Biochemist: A phenylalanine sits among the helices, strands and loops that make up this site on an HTH hxlR-type domain-containing protein.

The target sequence is: MDVKNSCDDPCPIARSLAVAGDAWSILILRDAHAGIARFDQFRKSLGIAPTMLTRRLAALTEEGLLEKRRYSEHPPREEYLLTAAGRDFLPVLFMIGAWGRQYRGGGKLTRFFDAQTGTEIKAVAVDEITGAKIGTRPMRIVTPDES

The starting minibinder, 94 residues long, is: GMTPEELKAAMYEVLHQIAKLNLENVTDEEEREHLREFIQAIEDGVDYTVQTLKVYMDWLWDEYVGWLGEEEREKFEKLAYRFTELYEEYERQQ

The two are predicted to dock like this:
């Protein structure tokens, strides 16, 4: 039996990485947010080996970021749809993208627009209480006590 | 009735048959290599979860059904229904 237990890590980033911390899982979640739902669609978009895609889709489903839905009965066929937890990953994807645009930019990059206003989305992270951009105010780190 | 272990073994056998059927009909060498790797993993006794086996079923259908003629597609569909029966019974016993 595997004695590893990532849910006991007090670091929320470490807990998140246990679920979605590899490159393929992140890109699958990106594609799912773009409306890709079928195995072959993910493969075409990602160029990923089928055994790797299988492991990642199974893991994302087991961890509750995707769920299967039957869309055909003859024969039975399944799609992979975002759960509430998977949908809530979108701001994380936007922040990864914002960092990548700033520090890994070059050439033409994908742009995202608000569909109703027509304006380009510029993602920033802010503290909900102060409204301040993360990283602009002094920070103190507190770890939980061990008993 | 079948035990969960027997159901899982039967699921492996069905996927093995489907992968071999696809290998006989797919001509793209890169795809053939992926099919061979999967066949080898089954024959080597790699332990997958049942949920992973279900995703492999999706792969084998989505990627390769278009390569099959009518007779082989009917055989594939019969195997896919068999896989679904085994999977649903496995889930019912949980």
């Amino acid at each position: 039996m595997d004695v590893k237990n990532s849910c006991d890590d007090p670091c929320p980033i470490a807990r998140s990485l246990a679920v979605a911390g590899d490159a393929w899982s992140i890109l699958i979640l990106r594609d799912a947010h773009a409306g890709i739902a079928r195995f072959d669609q993910f493969r075409k978009s990602l160029g990923i080996a089928p055994t790797m895609l299988t492991r990642r889709l199974a893991a994302l489903t087991e961890e509750g970021l995707l769920e299967k839905r039957r869309y055909s009965e003859h024969p039975p066929r399944e799609e992979y749809l975002l759960t509430a937890a998977g949908r809530d990953f979108l701001p994380v994807l936007f922040m990864i993208g914002a960092w990548g645009r700033q520090y890994r930019g070059g050439g033409k990059l994908t742009r995202f627009f608000d569909a109703q206003t027509g304006t380009e989305i510029k993602a920033v992270a802010v503290d909900e209480i102060t409204g301040a951009k993360i990283g602009t105010r002094p920070m103190r780190i507190v770890t939980p006590d061990e008993s | 009735g079948m035990t969960p272990e027997e159901l899982k073994a039967a699921m492996y056998e069905v996927l093995h048959q489907i992968a071999k059927l696809n290998l006989e009909n797919v001509t793209d060498e890169e795809e053939r290599e992926h099919l061979r790797e999967f066949i080898q993993a089954i024959e080597d006794g790699v332990d997958y979860t049942v949920q992973t086996l279900k995703v492999y079923m999706d792969w084998l259908w989505d990627e390769y059904v278009g390569w099959l003629g009518e007779e082989e597609r009917e055989k594939f569909e019969k195997l896919a229904y068999r896989f679904t029966e085994l999977y649903e019974e496995y889930e019912r016993q949980q």

Structural biologist: That is target F39, which faces the binder's third helix. Every structure and outcome here is computed, and none comes from a measurement.

Biochemist: On that helix, binder Y56 rests against target T51 and T54. What is the verdict on Y56K: tighter, looser or the same?

Structural biologist: Far looser, by prediction, so the start remains the incumbent, our best design so far. No reliable pose emerges, but I suspect this threonine patch prefers an uncharged neighbour.

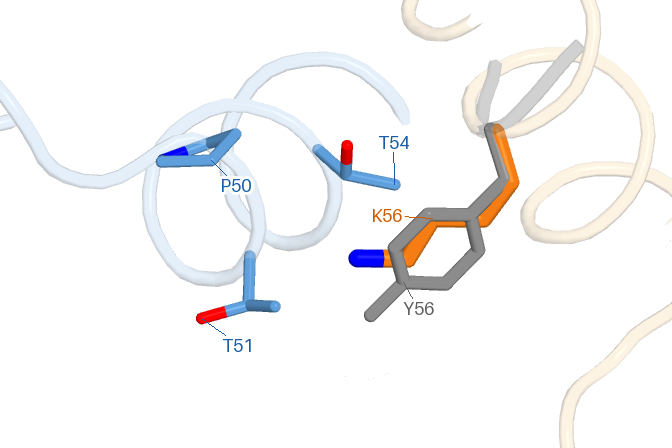
Y56K laid onto the earlier pose, with the old side chain gray, the new one orange, and target P50, T51 and T54 blue. In every panel, a dashed line is a polar contact in that particular model; a bond that most other predictions lack is treated as absent in the text.

Biochemist: Binder E63 touches target F39 and D40 and forms a salt bridge with R43. Binder Y81, on helix 4, hydrogen-bonds to target H74 and lies against P75 and P76. Which way does E63H/Y81L shift affinity?

Structural biologist: Downward, the prediction says, and the incumbent stays. The design cannot be placed with confidence. Losing either the salt bridge or the hydrogen bond could matter, and I cannot separate the two substitutions.

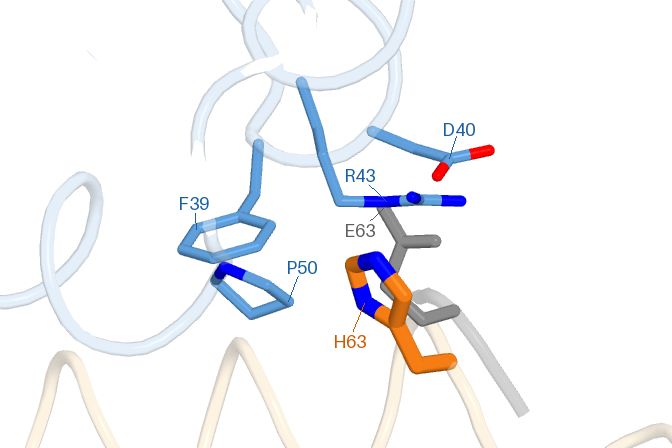
E63H with target F39, D40, R43 and P50.

Biochemist: Binder D58, on helix 3, hydrogen-bonds to target Y80. Before I order D58Y, does it hurt binding?

Structural biologist: Yes, predicted binding suffers badly, so aspartate stays. There is no trustworthy pose to inspect, though a bulky ring may not fit where the short carboxylate meets the target's tyrosine.

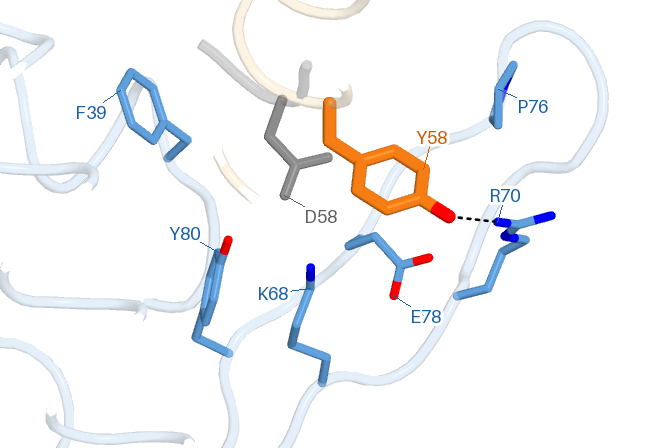
D58Y with target F39, E78 and Y80 among its surroundings.

Biochemist: Binder Q51, early in helix 3, only grazes target A58 and K68. What do you expect of Q51M relative to the incumbent?

Structural biologist: Greatly improved predicted binding, making this the new incumbent. The methionine settles against target A58, T61 and E62. Its flexible, nonpolar chain probably covers that helix face better than a polar amide does. Hydrogen bonds also appear from binder H34 to target R43 and from binder T49 to target E62.

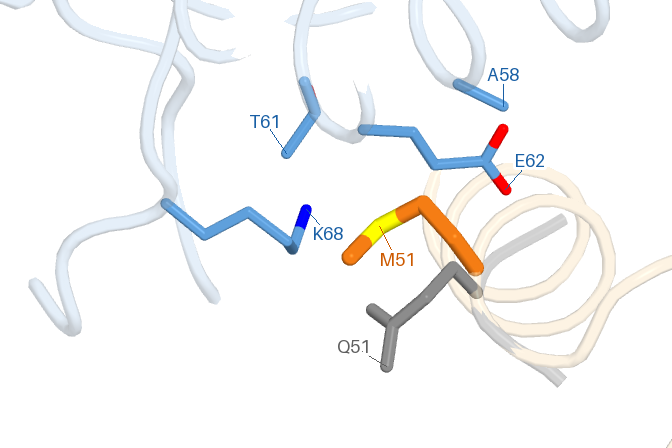
Q51M with target A58, T61, E62 and K68.

Biochemist: Besides that bond, binder H34 on helix 2 touches target P50. Binder K54 on helix 3 pairs with target E78 but lies against the like-charged K68. Is H34Y/K54R tighter, looser or the same?

Structural biologist: Tighter in the model, and both substitutions carry forward. The tyrosine lies on target A49 and P50, giving up the bond to R43. The arginine touches target E78 without a salt bridge and no longer crowds K68. Binder T49 gains packing against target E62, while binder D62 loses it against target F39. Broader ring contact or less repulsion could explain the gain, but neither substitution is isolated.

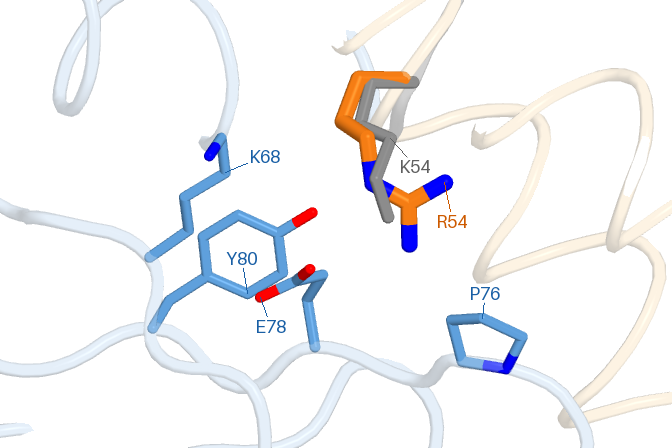
K54R with target K68, P76, E78 and Y80.

Biochemist: Binder D58 now both leans on target Y80 and hydrogen-bonds to it. Where does D58K send affinity?

Structural biologist: Sharply downward, as computed, leaving the incumbent in place. No dependable pose results. Lysine is longer, cannot accept a hydrogen bond and would bring positive charge near target R77, any of which might be responsible.

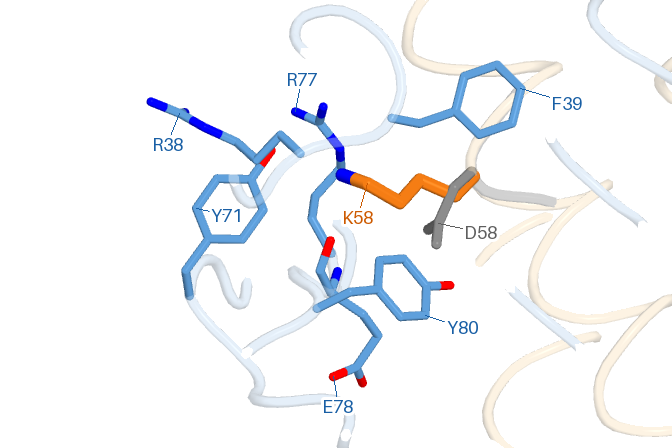
D58K superimposed on the earlier pose, with target F39, R77, E78 and Y80.

Biochemist: Binder Y56 still contacts target T51 and T54. If I put Y56V on the order sheet, does binding suffer?

Structural biologist: No, it is predicted to help, and it joins the incumbent. Valine keeps only the contact with target T54, while binder D62 gains a hydrogen bond to the backbone of target D40. A compact nonpolar group may suit the threonine's methyl, as charged lysine presumably does not.

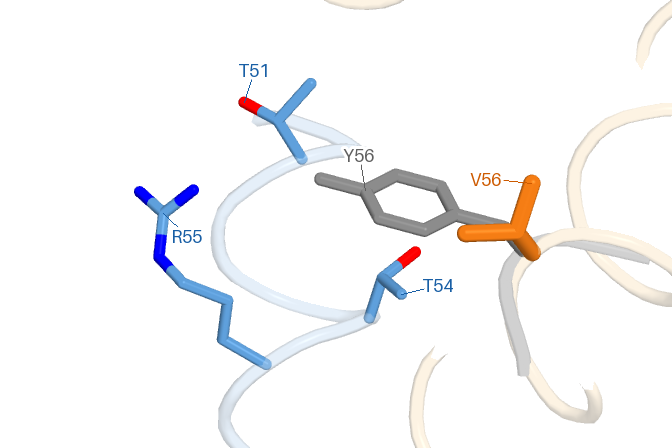
Y56V with target T51, T54 and R55.

Biochemist: Binder D62, on helix 3, makes that backbone bond, touches target D40 despite their like charges, and forms a salt bridge with target R77. How should D62R compare with the incumbent?

Structural biologist: Binding is expected to be severely impaired, so it is dropped. Its placement is uncertain, but reversing the charge plausibly turns attraction to target R77 into repulsion.

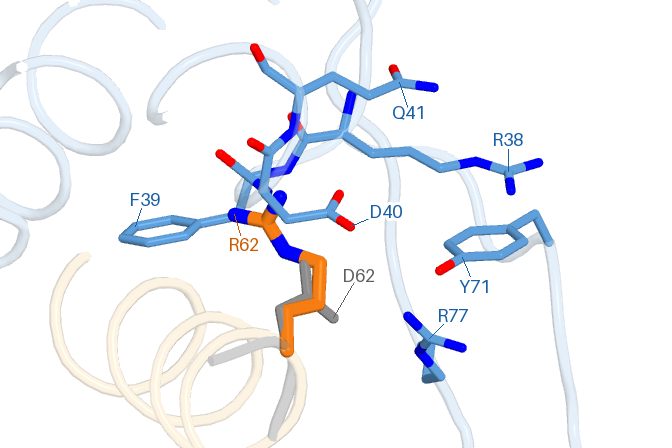
D62R overlaid on the earlier pose, with target R38, F39, D40 and R77.

Biochemist: And your verdict on D62L, replacing the same aspartate between target D40 and R77?

Structural biologist: Looser by prediction, though less drastically, and the incumbent holds. Leucine nestles against target F39 and D40. Binder D58 gains a bond to the backbone of target E78, and binder E63 reaches target F39. Apparently these do not repay the lost salt bridge and hydrogen bond.

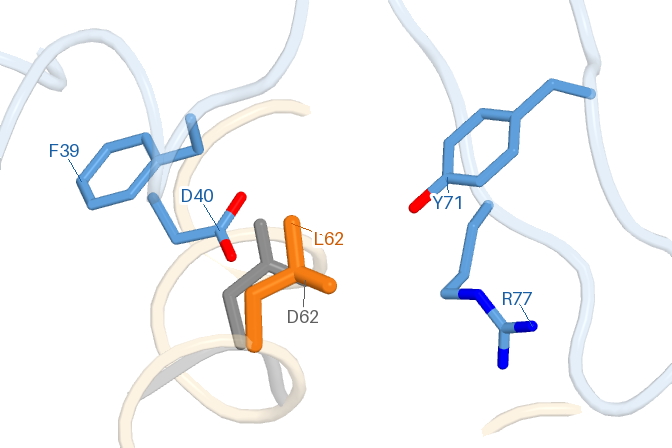
D62L with target F39, D40, Y71 and R77.

Biochemist: D58E lengthens the binder side chain that bonds to target Y80 while keeping its charge. In which direction does affinity move?

Structural biologist: Steeply down in the prediction, so it is not kept. Glutamate leaves target Y80 for R77 and E78, making a salt bridge to the first and a backbone hydrogen bond to the second. Binder D62 also bonds to the backbone of target F39. I infer that the aspartate's precise reach matters more than these additions.

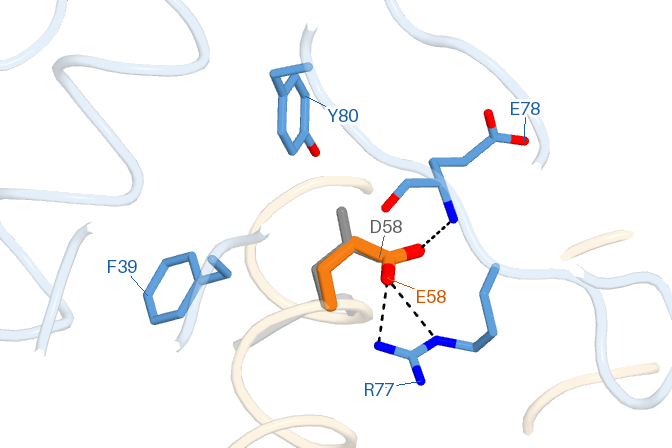
D58E with target F39, R77, E78 and Y80.

Biochemist: D58V puts a small nonpolar residue at that binder position opposite target Y80. Would I lose binding by ordering it?

Structural biologist: Yes, a great deal, according to the model, and the incumbent stands. Valine touches target F39 instead and cannot hydrogen-bond through its side chain, a likely cost. Among other shifts, binder R54 pairs with target E78 but nears the positive R70, and binder D62 loses its bond to target D40.

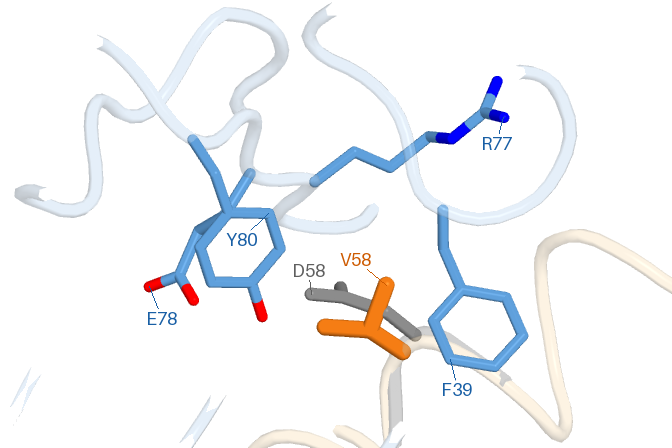
D58V with target F39, R77, E78 and Y80.

Biochemist: With binder D58 bonded to target Y80, and binder T84 on helix 4 touching target P76, what is the expected outcome of D58N/T84M?

Structural biologist: Much weaker predicted binding, so neither carries forward. Asparagine keeps the bond to target Y80 and adds one to the E78 backbone, and methionine still touches target P76. However, binder A80 and Y81 slip off target P75, and binder D62 loses its backbone bond. The aspartate's charge may matter, but T84M could share the blame.

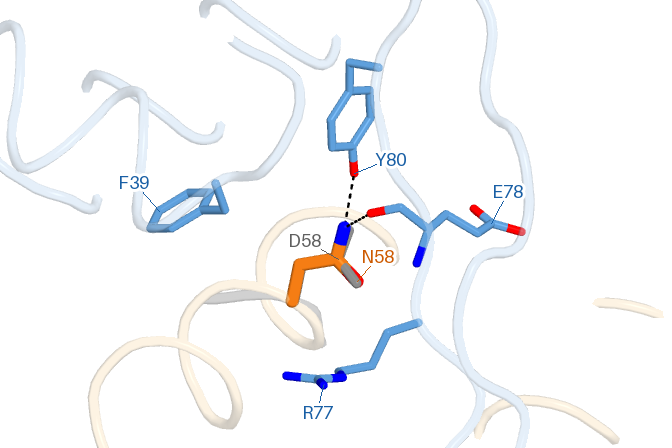
D58N with target F39, R77, E78 and Y80.

Biochemist: Binder V55, on helix 3, sits among target F39, T54, L57, A58 and Y80, while binder E63 pairs with target R43. Tighter, looser or the same for V55A/E63K?

Structural biologist: Far looser, as modelled, with no change of incumbent and no convincing pose. Alanine may underfill the pocket and lysine may repel target R43, but their shares are unknown.

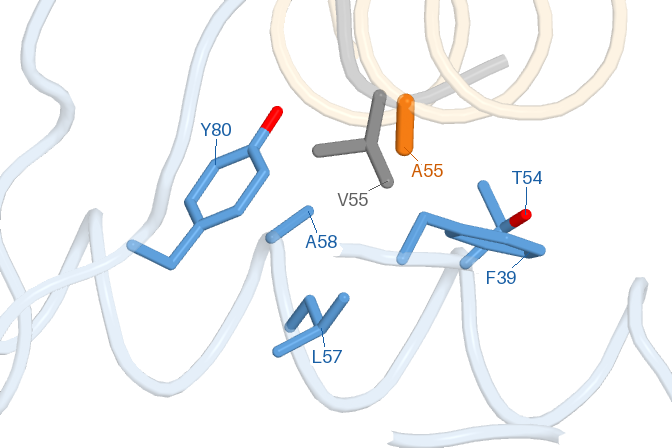
V55A laid onto the earlier pose, with target F39, T54, L57, A58 and Y80.

Biochemist: Which way does affinity go with V55T alone, in that same pocket by target F39 and Y80?

Structural biologist: Neither way: predicted affinity is about unchanged, and the incumbent keeps valine. Threonine retains target F39, T54 and L57, loses A58 and hydrogen-bonds to Y80. Nearby, binder R54 regains a salt bridge with target E78. The similar branched shape probably fills the space, with the new bond offsetting burial of a hydroxyl.

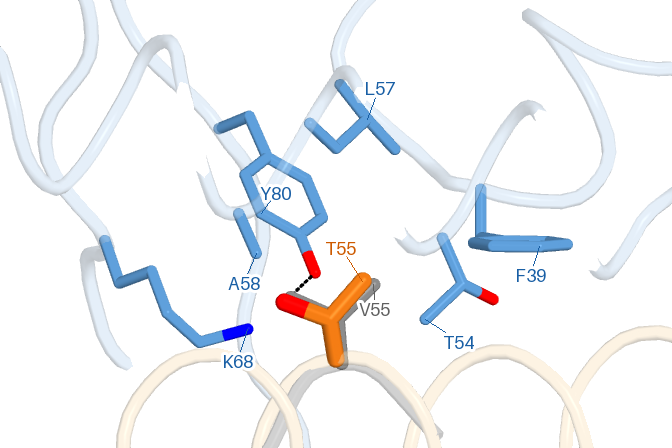
V55T with target F39, T54, L57, A58 and Y80.

Biochemist: Binder W59, on helix 3, spans target F39, P50 and T51. What do you expect of W59F against the incumbent?

Structural biologist: Strongly impaired computed binding, so tryptophan stays. Phenylalanine keeps target F39 and P50 but misses T51. Binder D62 and E63 gain contact with target F39, while binder A80 and Y81 lose target P75. The larger ring system seems necessary to cover this surface.

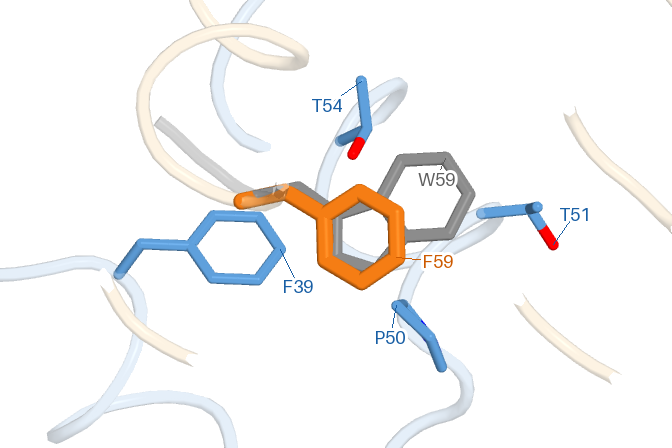
W59F with target F39, P50, T51 and T54.

Biochemist: Which design comes out best overall?

Structural biologist: The one carrying H34Y/Q51M/K54R/Y56V. It is predicted to bind far better than the start, with a confidently modelled interface.

Its sequence is: GMTPEELKAAMYEVLHQIAKLNLENVTDEEEREYLREFIQAIEDGVDYTVMTLRVVMDWLWDEYVGWLGEEEREKFEKLAYRFTELYEEYERQQ

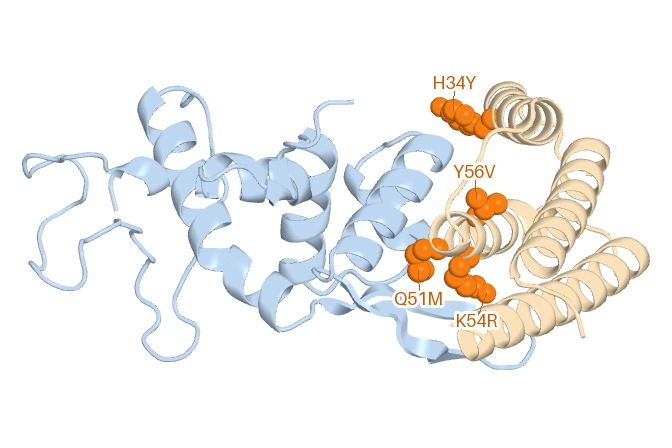
The final complex, target pale blue and binder pale orange, with the side chains changed from the start as orange spheres.

Biochemist: So what does this target want from a binder?

Structural biologist: The predictions favor an interface carried by binder helix 3, with a nonpolar face: methionine at 51, valine or the similarly shaped threonine at 55, compact valine at 56 and tryptophan at 59. Beside these they favor two aspartates, binder D58 facing target Y80 and binder D62 between target R77 and the D40 backbone.

Binder Y34 and R54 are favored as a pair. Binder E63 against target R43, and binder Y81 on the target's H74 to P76 loop, look worth keeping, although the evidence comes only from double substitutions. In the binder, the predictions argue against positive charge at 56, 58 or 62, leucine at 62, a smaller ring at 59, and replacing D58 even with glutamate.